# A helical minibinder and its interface with a nucleotide adenylyltransferase

The starting design is an 81-residue minibinder that lays two helices across a surface of helices, strands and loops. Its target is a probable nicotinate-nucleotide adenylyltransferase from Eubacteriales.

Target sequence: MRRAIYGGSFNPIHNDHVKLALQFAEQFELDKVTLIPTHYTPLKDNSHIADGEHRYQMCLLATQGHPKLEVSDIELRREGPSYTADTIAQLMNGEDSLYLIVGADMYMTLDKWHDCQFIFDHVTILVAPRDEVDYDSLNEKYLFYREQYDCRTLIAHQAIGELSSTLVREGIAAGADVSHMIAPRVLDYIRQHDLYQ

Starting design: MLNERGETPHEERIRLLKRSFFDRFFALEDVHAQVLRMSKQAERDGDYELAERLMDVVKRMLKALQELKWSFQEAIAELRR

Co-folded model of the target and the binder:
Amino acid sequence: MRRAIYGGSFNPIHNDHVKLALQFAEQFELDKVTLIPTHYTPLKDNSHIADGEHRYQMCLLATQGHPKLEVSDIELRREGPSYTADTIAQLMNGEDSLYLIVGADMYMTLDKWHDCQFIFDHVTILVAPRDEVDYDSLNEKYLFYREQYDCRTLIAHQAIGELSSTLVREGIAAGADVSHMIAPRVLDYIRQHDLYQ
Amino acid sequence: MLNERGETPHEERIRLLKRSFFDRFFALEDVHAQVLRMSKQAERDGDYELAERLMDVVKRMLKALQELKWSFQEAIAELRR
């Protein structure tokens, strides 16, 4: 099975998260994309982040009807910092081929991640560029990772999405219509639980 | 008629074609990586002129590989309509 891991805060999950996951599955013939909400966001004020169980439930609602998409609470069940290398190690059992979806900014810093050689040994990196001008810097980092770590990378052709979870949260707090930015079932959930007021 | 994955014969042929392409793409990328290692070895040997010429080849090969991959993916997307 060809399975990709897609980690993020998903606070909340929005339509461009789902679109990115589906487009990667199509472009690279993935059988599954596993969305994995993180336990918390270091370096940010967590007072604006919904509880992990809420973010997990919203991911489940957003991915309904997409047989290639699934959601795991594996990182939310762990105490303390959650490292991607540990998530990969837990998901390797019985799996054929693993892929890791990262944005361009995350790609630039992968060699600073906990146990990065383990990550590079066990996944192919799928990189979503931010815009067309990032290709030169992406290719430079590609060569560095290939030579230093024997890292395998596939770079997607086009940047995806203008939506952000921040825009969704700000819209909700302002009483704006965000129905075009998130799944209807996710918006219903947010209202039912008074999230992002 | 659909296969075990729920695919028409056309959809199955496209999936197998994509898999075949990526197998060969990685084989070509491995050759490109060998040229990259040759450039780094020349640099360690003090042959900086050779190292630079090999790195120019590496950069051209990587650009060509990316363009080939993207062109293939665009063409396949048109065939799936």
């Amino acid at each position: 099975m060809r399975r990709a891991i897609y980690g993020g805060s998903f606070n909340p999950i929005h339509n461009d998260h789902v679109k990115l996951a589906l487009q990667f599955a199509e472009q690279f013939e993935l059988d599954k994309v596993t969305l994995i909400p993180t336990h918390y966001t270091p370096l940010k004020d967590n007072s604006h982040i919904a509880d992990g169980e809420h973010r997990y439930q919203m991911c489940l609602l957003a991915t309904q009807g997409h047989p290639k998409l699934e959601v795991s609470d594996i990182e939310l069940r762990r105490e303390g910092p959650s490292y991607t290398a540990d998530t990969i190690a837990q998901l390797m059992n019985g799996e054929d081929s693993l892929y890791l979806i990262v944005g361009a900014d995350m790609y630039m810093t992968l060699d600073k991640w906990h146990d990065c050689q383990f990550i590079f040994d066990h996944v192919t990196i799928l990189v979503a560029p931010r815009d067309e001008v990032d290709y030169d810097s992406l290719n430079e980092k590609y060569l560095f990772y290939r030579e230093q770590y024997d890292c395998r990378t596939l770079i997607a052709h086009q940047a995806i999405g203008e939506l952000s979870s921040t825009l969704v949260r700000e819209g909700i707090a302002a009483g704006a219509d965000v129905s075009h930015m998130i799944a209807p079932r996710v918006l219903d959930y947010i209202r039912q639980h008074d999230l992002y007021q | 008629m659909l296969n075990e994955r729920g695919e028409t014969p056309h959809e199955e042929r496209i999936r197998l074609l994509k898999r075949s392409f990526f197998d060969r793409f990685f084989a070509l990328e491995d050759v490109h990586a060998q040229v990259l290692r040759m450039s780094k070895q020349a640099e360690r040997d003090g042959d900086y002129e050779l190292a630079e010429r090999l790195m120019d080849v590496v950069k051209r090969m990587l650009k060509a590989l990316q363009e080939l991959k993207w062109s293939f993916q665009e063409a396949i997307a048109e065939l799936r309509r």

All structures and binding outcomes here are computed predictions, not measurements.

On binder helix 1, Phe22 rests against target Phe28, Phe25 and Phe26 cover target Leu154, and Glu29 and Asp30 pair with target Arg146. On binder helix 2, Leu62 sits among target Asn139, Tyr142 and Leu143, while Lys69 and Trp70 hydrogen-bond to the backbone of target Ile155.

Each mutant is made from, and compared with, the working design, meaning the best so far. All replacements are in the binder.

## Around target Leu154

What does p.Lys69Met do to predicted affinity?

Prediction: It rises, and this mutant becomes the working design. Binder Lys69 lies against target Leu154 and bonds to the Ile155 backbone, whereas methionine only grazes Leu154. Binder Leu36 and Gln73 gain packing on target Leu143 and Gln27, respectively, but binder Glu29 loses packing on target Tyr142, and binder Glu74 its hydrogen bond to target His157. These contacts do not clearly explain the gain; perhaps methionine avoids the cost of partly burying a charge.

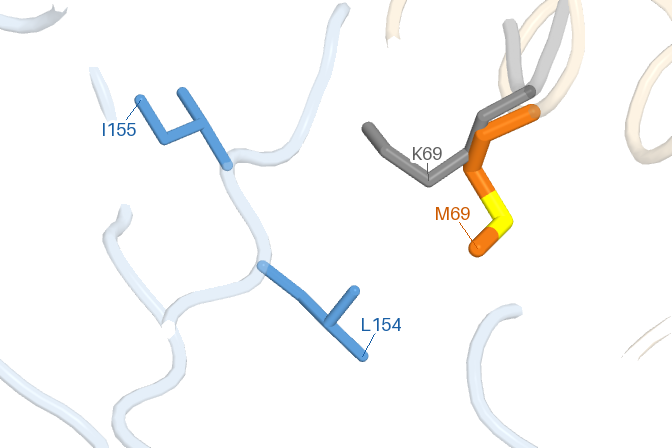
The p.Lys69Met site beside target Leu154 and Ile155, with the old side chain gray, the new one orange and target residues blue. In every panel, a dashed line is a polar contact in that particular model; the text counts only contacts that most of the models share.

How does p.Phe26Met, in helix 1, fare?

Prediction: It is predicted to be harmless, but brings no gain and is not kept. The binder's ring lies on target Leu154, while the flexible methionine leans on target Arg152 instead. One contact may simply compensate for the other.

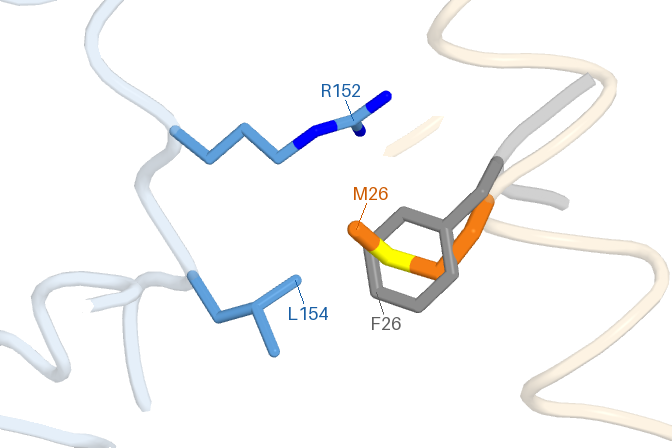
The p.Phe26Met replacement with target Arg152 and Leu154.

## Target Arg146, Arg152 and the Gln27 edge

Does lengthening a helix 1 acid with p.Asp30Glu matter?

Prediction: Predicted affinity is about the same, and the working design stands. Binder Asp30 forms salt bridges with target Arg146 and Arg152. Glutamate keeps only the Arg146 bridge, and binder Glu29 also lets go of Arg152, suggesting that pairing with this arginine is dispensable here.

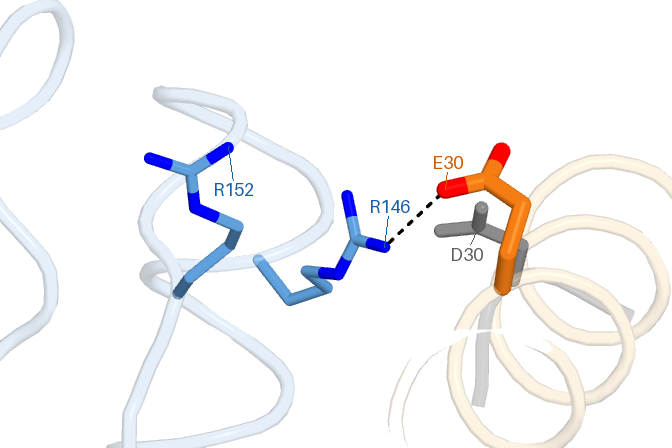
The p.Asp30Glu replacement with target Arg146 and Arg152.

What follows from combining p.Glu29Pro, p.Arg37Phe and p.Lys63Asp?

Prediction: Predicted affinity falls sharply, and the binder cannot be placed reliably. In the working design, binder Glu29 bonds to target Tyr142, Arg146 and Arg152, binder Arg37 pairs with target Asp150, and binder Lys63 with target Asp136. Proline could distort helix 1, phenylalanine cannot form a salt bridge, and aspartate could repel Asp136, but their effects are not separated.

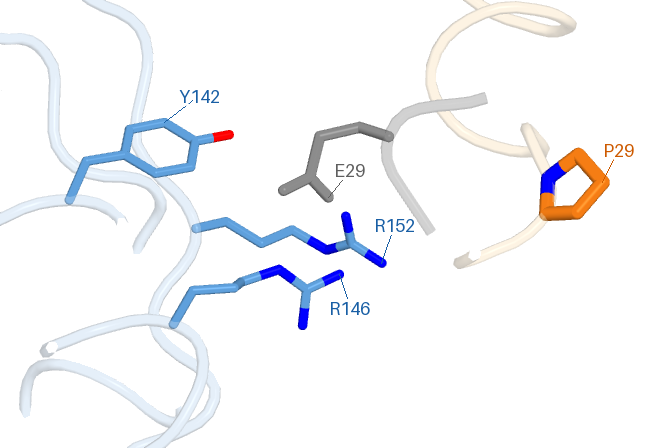
The p.Glu29Pro replacement, overlaid on the working design's pose, near target Tyr142, Arg146 and Arg152.

What is the effect of p.Gln73Arg in helix 2?

Prediction: It is computed to be unfavorable. Binder Gln73 both touches target Gln27 and hydrogen-bonds to its backbone; arginine keeps only the packing. New contacts, from binder Phe22 to target Arg2 and binder Met69 to target Leu154, apparently do not compensate. The longer, charged side chain may fit this edge less well.

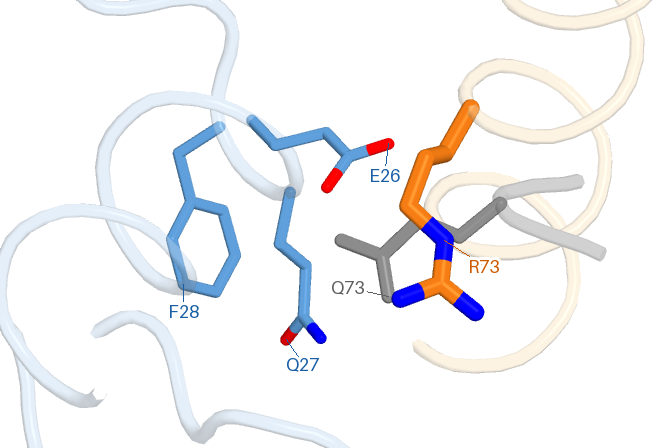
The p.Gln73Arg replacement beside target Glu26, Gln27 and Phe28.

How does p.Glu29His compare with the working design?

Prediction: Predicted affinity is lower. Histidine rests against target Tyr142 but lacks the glutamate's hydrogen bond to it and its salt bridges to target Arg146 and Arg152. Binder Asp30 also loses target Arg152, and binder Leu36 loses target Leu143, although binder Arg5 gains a bridge to target Asp31. This basic patch seems to prefer an acid.

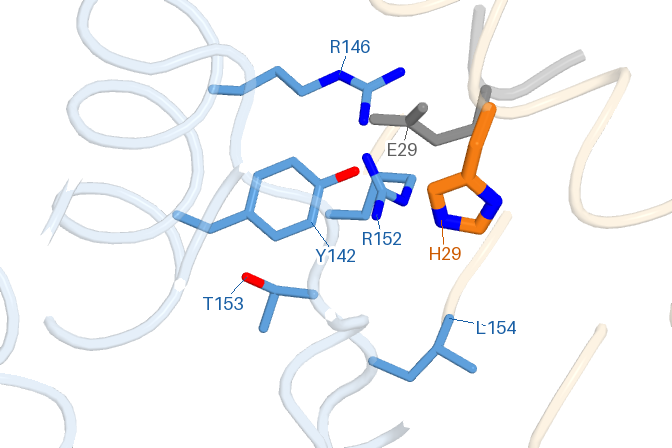
The p.Glu29His replacement among target Tyr142, Arg146, Arg152 and Leu154.

What happens with p.Asp30Trp, p.Leu36Arg and p.Lys63His together?

Prediction: The set is predicted to be very harmful, and no dependable binding pose emerges. It removes the acid at binder position 30 that pairs with target Arg146 and Arg152, and the lysine that pairs with target Asp136. It also puts a positive charge where binder Leu36 lies along target Leu143, Arg146 and Glu147. Any of these changes could contribute.

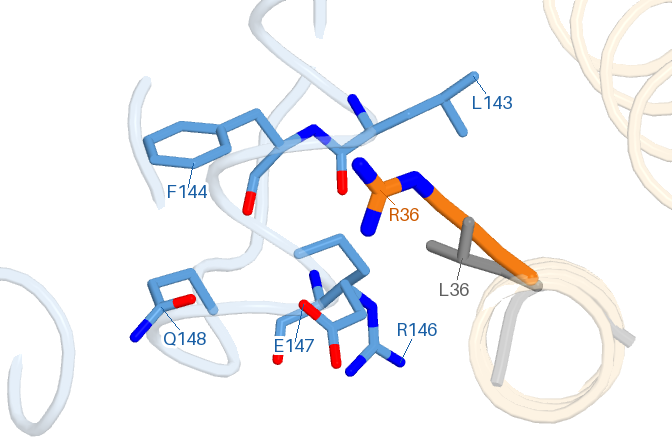
The p.Leu36Arg replacement, overlaid on the working design's pose, near target Leu143, Arg146 and Glu147.

Where do p.Glu29Asn, p.Asp30Arg and p.Trp70Ser take predicted affinity?

Prediction: It falls steeply, leaving the binder's position uncertain. Both binder acids facing target Arg146 and Arg152 are gone, one reversed in charge. Serine is also too small to stand in for binder Trp70, which covers target Tyr135, Ala156 and His157 and bonds to the Ile155 backbone. Repulsion and lost packing are both plausible causes.

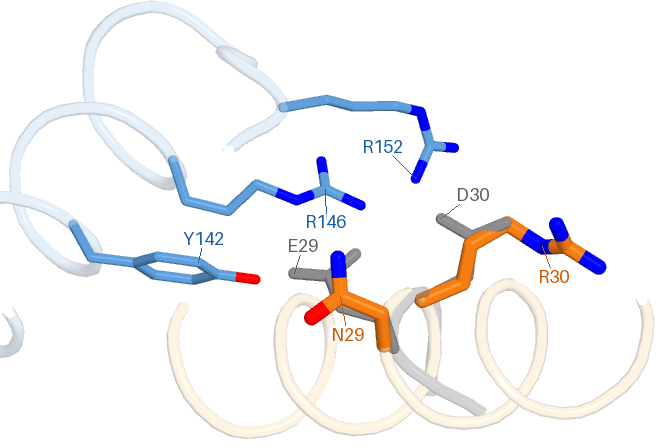
The p.Glu29Asn and p.Asp30Arg replacements, overlaid on the working design's pose, with target Tyr142, Arg146 and Arg152.

## Target Asn139, Tyr142 and Leu143

How does a mutant with p.Glu12Arg, p.Lys40Arg and p.Leu62Ser fare?

Prediction: Its predicted affinity is much lower. Binder position 12 has no lasting target contact in either form, and position 40 still meets target Glu147. Binder Leu62 nestles against target Asn139, Tyr142 and Leu143, whereas serine only brushes Tyr135, Asn139 and Leu143. Binder Gln66 shifts from target Asn139 to Tyr135, and binder Trp70 loses target Tyr135 and Ile155. The contacts point toward position 62, though this mutant cannot isolate it.

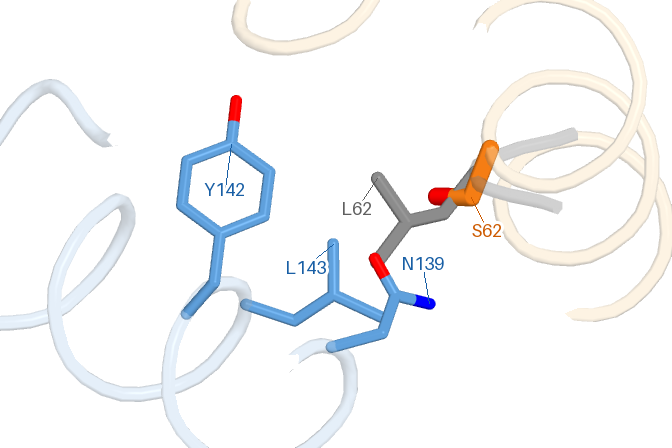
The p.Leu62Ser replacement with target Asn139, Tyr142 and Leu143.

What does p.Leu62Ser do alone?

Prediction: It is computed to be strongly unfavorable, so it suffices for a large loss without the other two replacements. Serine hydrogen-bonds to target Asn139, while binder Gln66 gives up its own bond there and settles against target Tyr135. A small polar group apparently cannot substitute for leucine's nonpolar packing on target Tyr142 and Leu143.

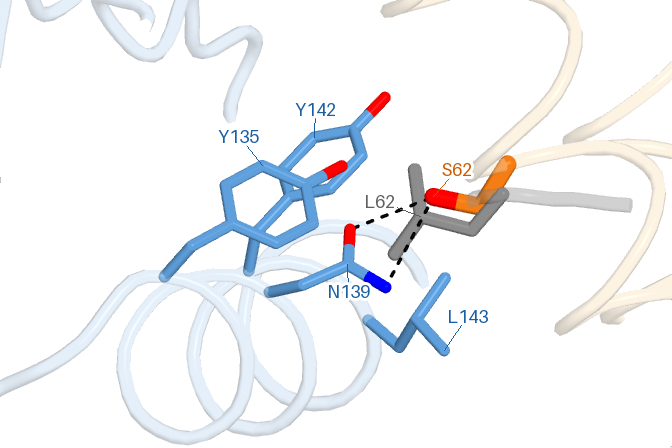
The p.Leu62Ser replacement with target Tyr135, Asn139, Tyr142 and Leu143.

## Target Phe28 and the helix bearing Arg146

What comes of p.Phe22Ile, p.Arg37Thr and p.Lys59Thr?

Prediction: Predicted affinity is essentially unchanged, and none is carried forward. Binder Phe22 only skims target Gln27, Phe28 and Glu29 in the working design, while isoleucine packs against Phe28. Binder Thr37 gives up both a salt bridge to target Asp150 and a like-charge approach to target Arg146, which may cancel out. Binder position 59 remains at the fringe of target Leu143.

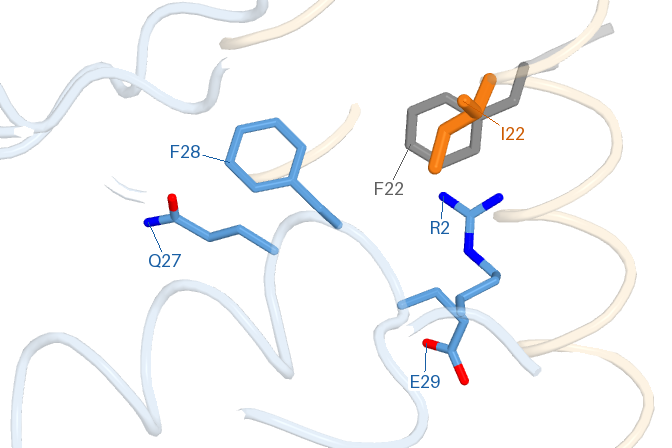
The p.Phe22Ile replacement near target Arg2, Gln27, Phe28 and Glu29.

How does the interface respond to p.Ala33Trp in helix 1?

Prediction: The replacement is predicted to be highly harmful. Both side chains contact target Arg146, but with tryptophan, binder Leu36 loses target Leu143 and binder Arg37 is no longer close to Arg146. The bulky ring may wedge apart helices that alanine lets approach closely.

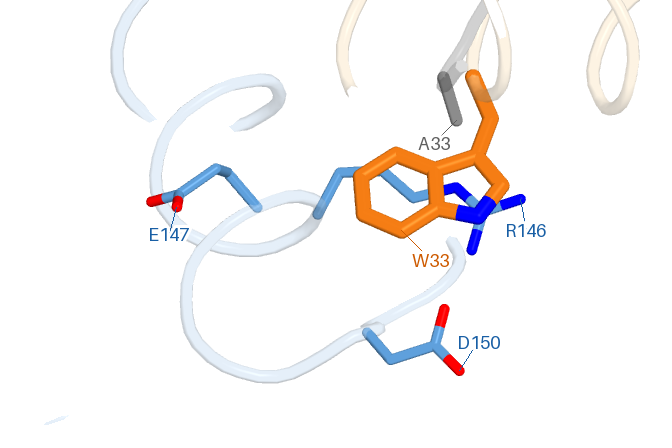
The p.Ala33Trp replacement facing target Arg146, Glu147 and Asp150.

What does an aromatic ring bring in p.Leu62Phe?

Prediction: Predicted affinity falls a long way. Phenylalanine retains target Asn139 and Tyr142 but exchanges Leu143 for Ile155. Binder Gln66 loses its hydrogen bond to target Asn139 and also meets Ile155. Taken with the serine result, this suggests that the site needs leucine's size and shape as well as its nonpolar character.

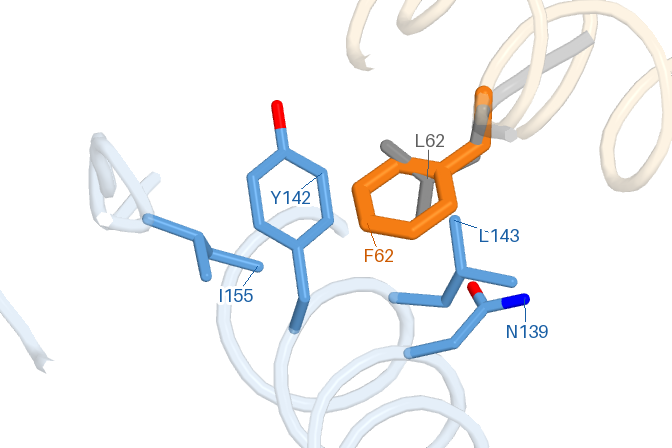
The p.Leu62Phe replacement among target Asn139, Tyr142, Leu143 and Ile155.

## From target Arg152 across to Gln27

What is the joint effect of p.Phe25Tyr, p.Phe26Met and p.His32Met in helix 1?

Prediction: The combination is predicted to be helpful, and all three enter the working design. Binder Tyr25 preserves the contact with target Leu154. Binder Met26 leaves Leu154 for target Arg152, adding a hydrogen bond through its own backbone. Binder Met32 packs against target Leu143, which histidine hardly reaches. Farther off, binder Arg5 and Arg15 engage target Asp31 and Glu29, while binder Arg19 nears the like-charged target Arg2. Since p.Phe26Met alone is neutral, the gain probably involves at least one of the others.

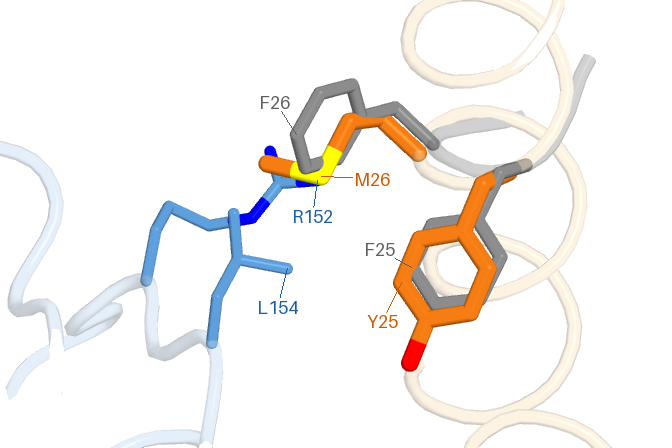
The p.Phe26Met and p.Phe25Tyr replacements with target Arg152 and Leu154.

Does adding a hydroxyl through p.Phe22Tyr change anything?

Prediction: Predicted affinity is higher, and the replacement is kept. The ring still lies against target Gln27 and Phe28, and tyrosine adds a hydrogen bond to the Gln27 backbone, a likely source of the gain. Binder Arg19 and Arg37 gain salt bridges to target Glu29 and Asp150, respectively, while binder Met26 and Gln73 lose their hydrogen bonds to target Arg152 and Gln27.

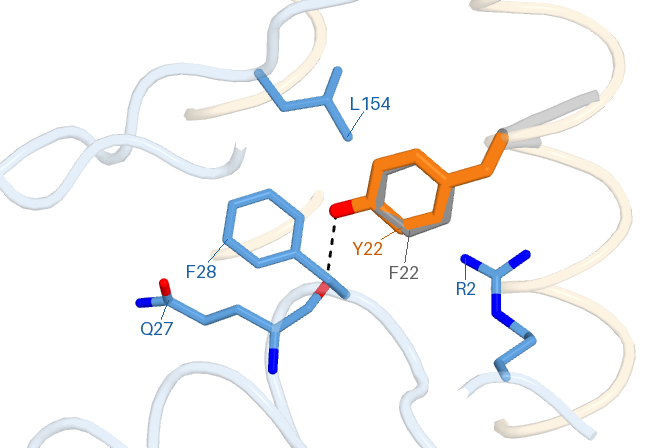
The p.Phe22Tyr replacement with target Arg2, Gln27, Phe28 and Leu154.

## The whole interface

The best design carries p.Phe22Tyr, p.Phe25Tyr, p.Phe26Met, p.His32Met and p.Lys69Met. Its predicted affinity is far higher than the starting design's, and its interface is modelled with confidence.

Final design: MLNERGETPHEERIRLLKRSFYDRYMALEDVMAQVLRMSKQAERDGDYELAERLMDVVKRMLKALQELMWSFQEAIAELRR

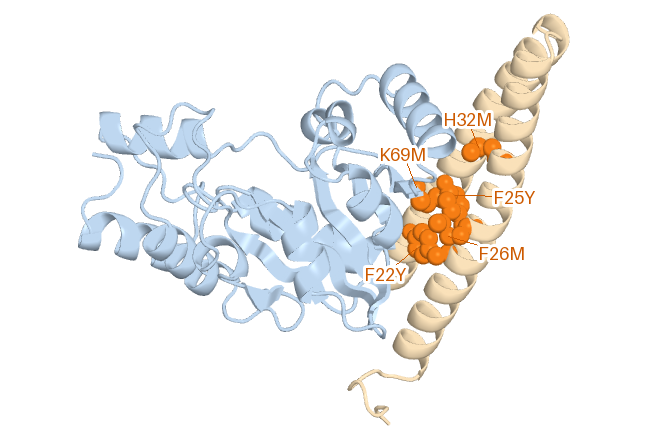
The final complex, with the target pale blue, the binder pale orange and side chains that differ from the start as orange spheres.

The predictions favor a close fit against the target helix spanning Asn139 to Glu147, with leucine at binder position 62 and a small residue at 33. They also favor acids facing target Arg146 and Arg152: glutamate at binder position 29, and either aspartate or glutamate at 30. Binder Leu36 and Trp70 pack broadly and seem worth keeping, although neither is tested alone.

Around this core, the favored binder residues are tyrosine at 22, combining packing with a backbone hydrogen bond, methionine over lysine at 69, and glutamine over arginine at 73. Binder Tyr25, Met26 and Met32 are favored as a group, covering target Leu154, Arg152 and Leu143. The predictions argue against a small polar or large aromatic side chain at binder position 62, bulk at 33, and removing the negative charge opposite the target's arginines.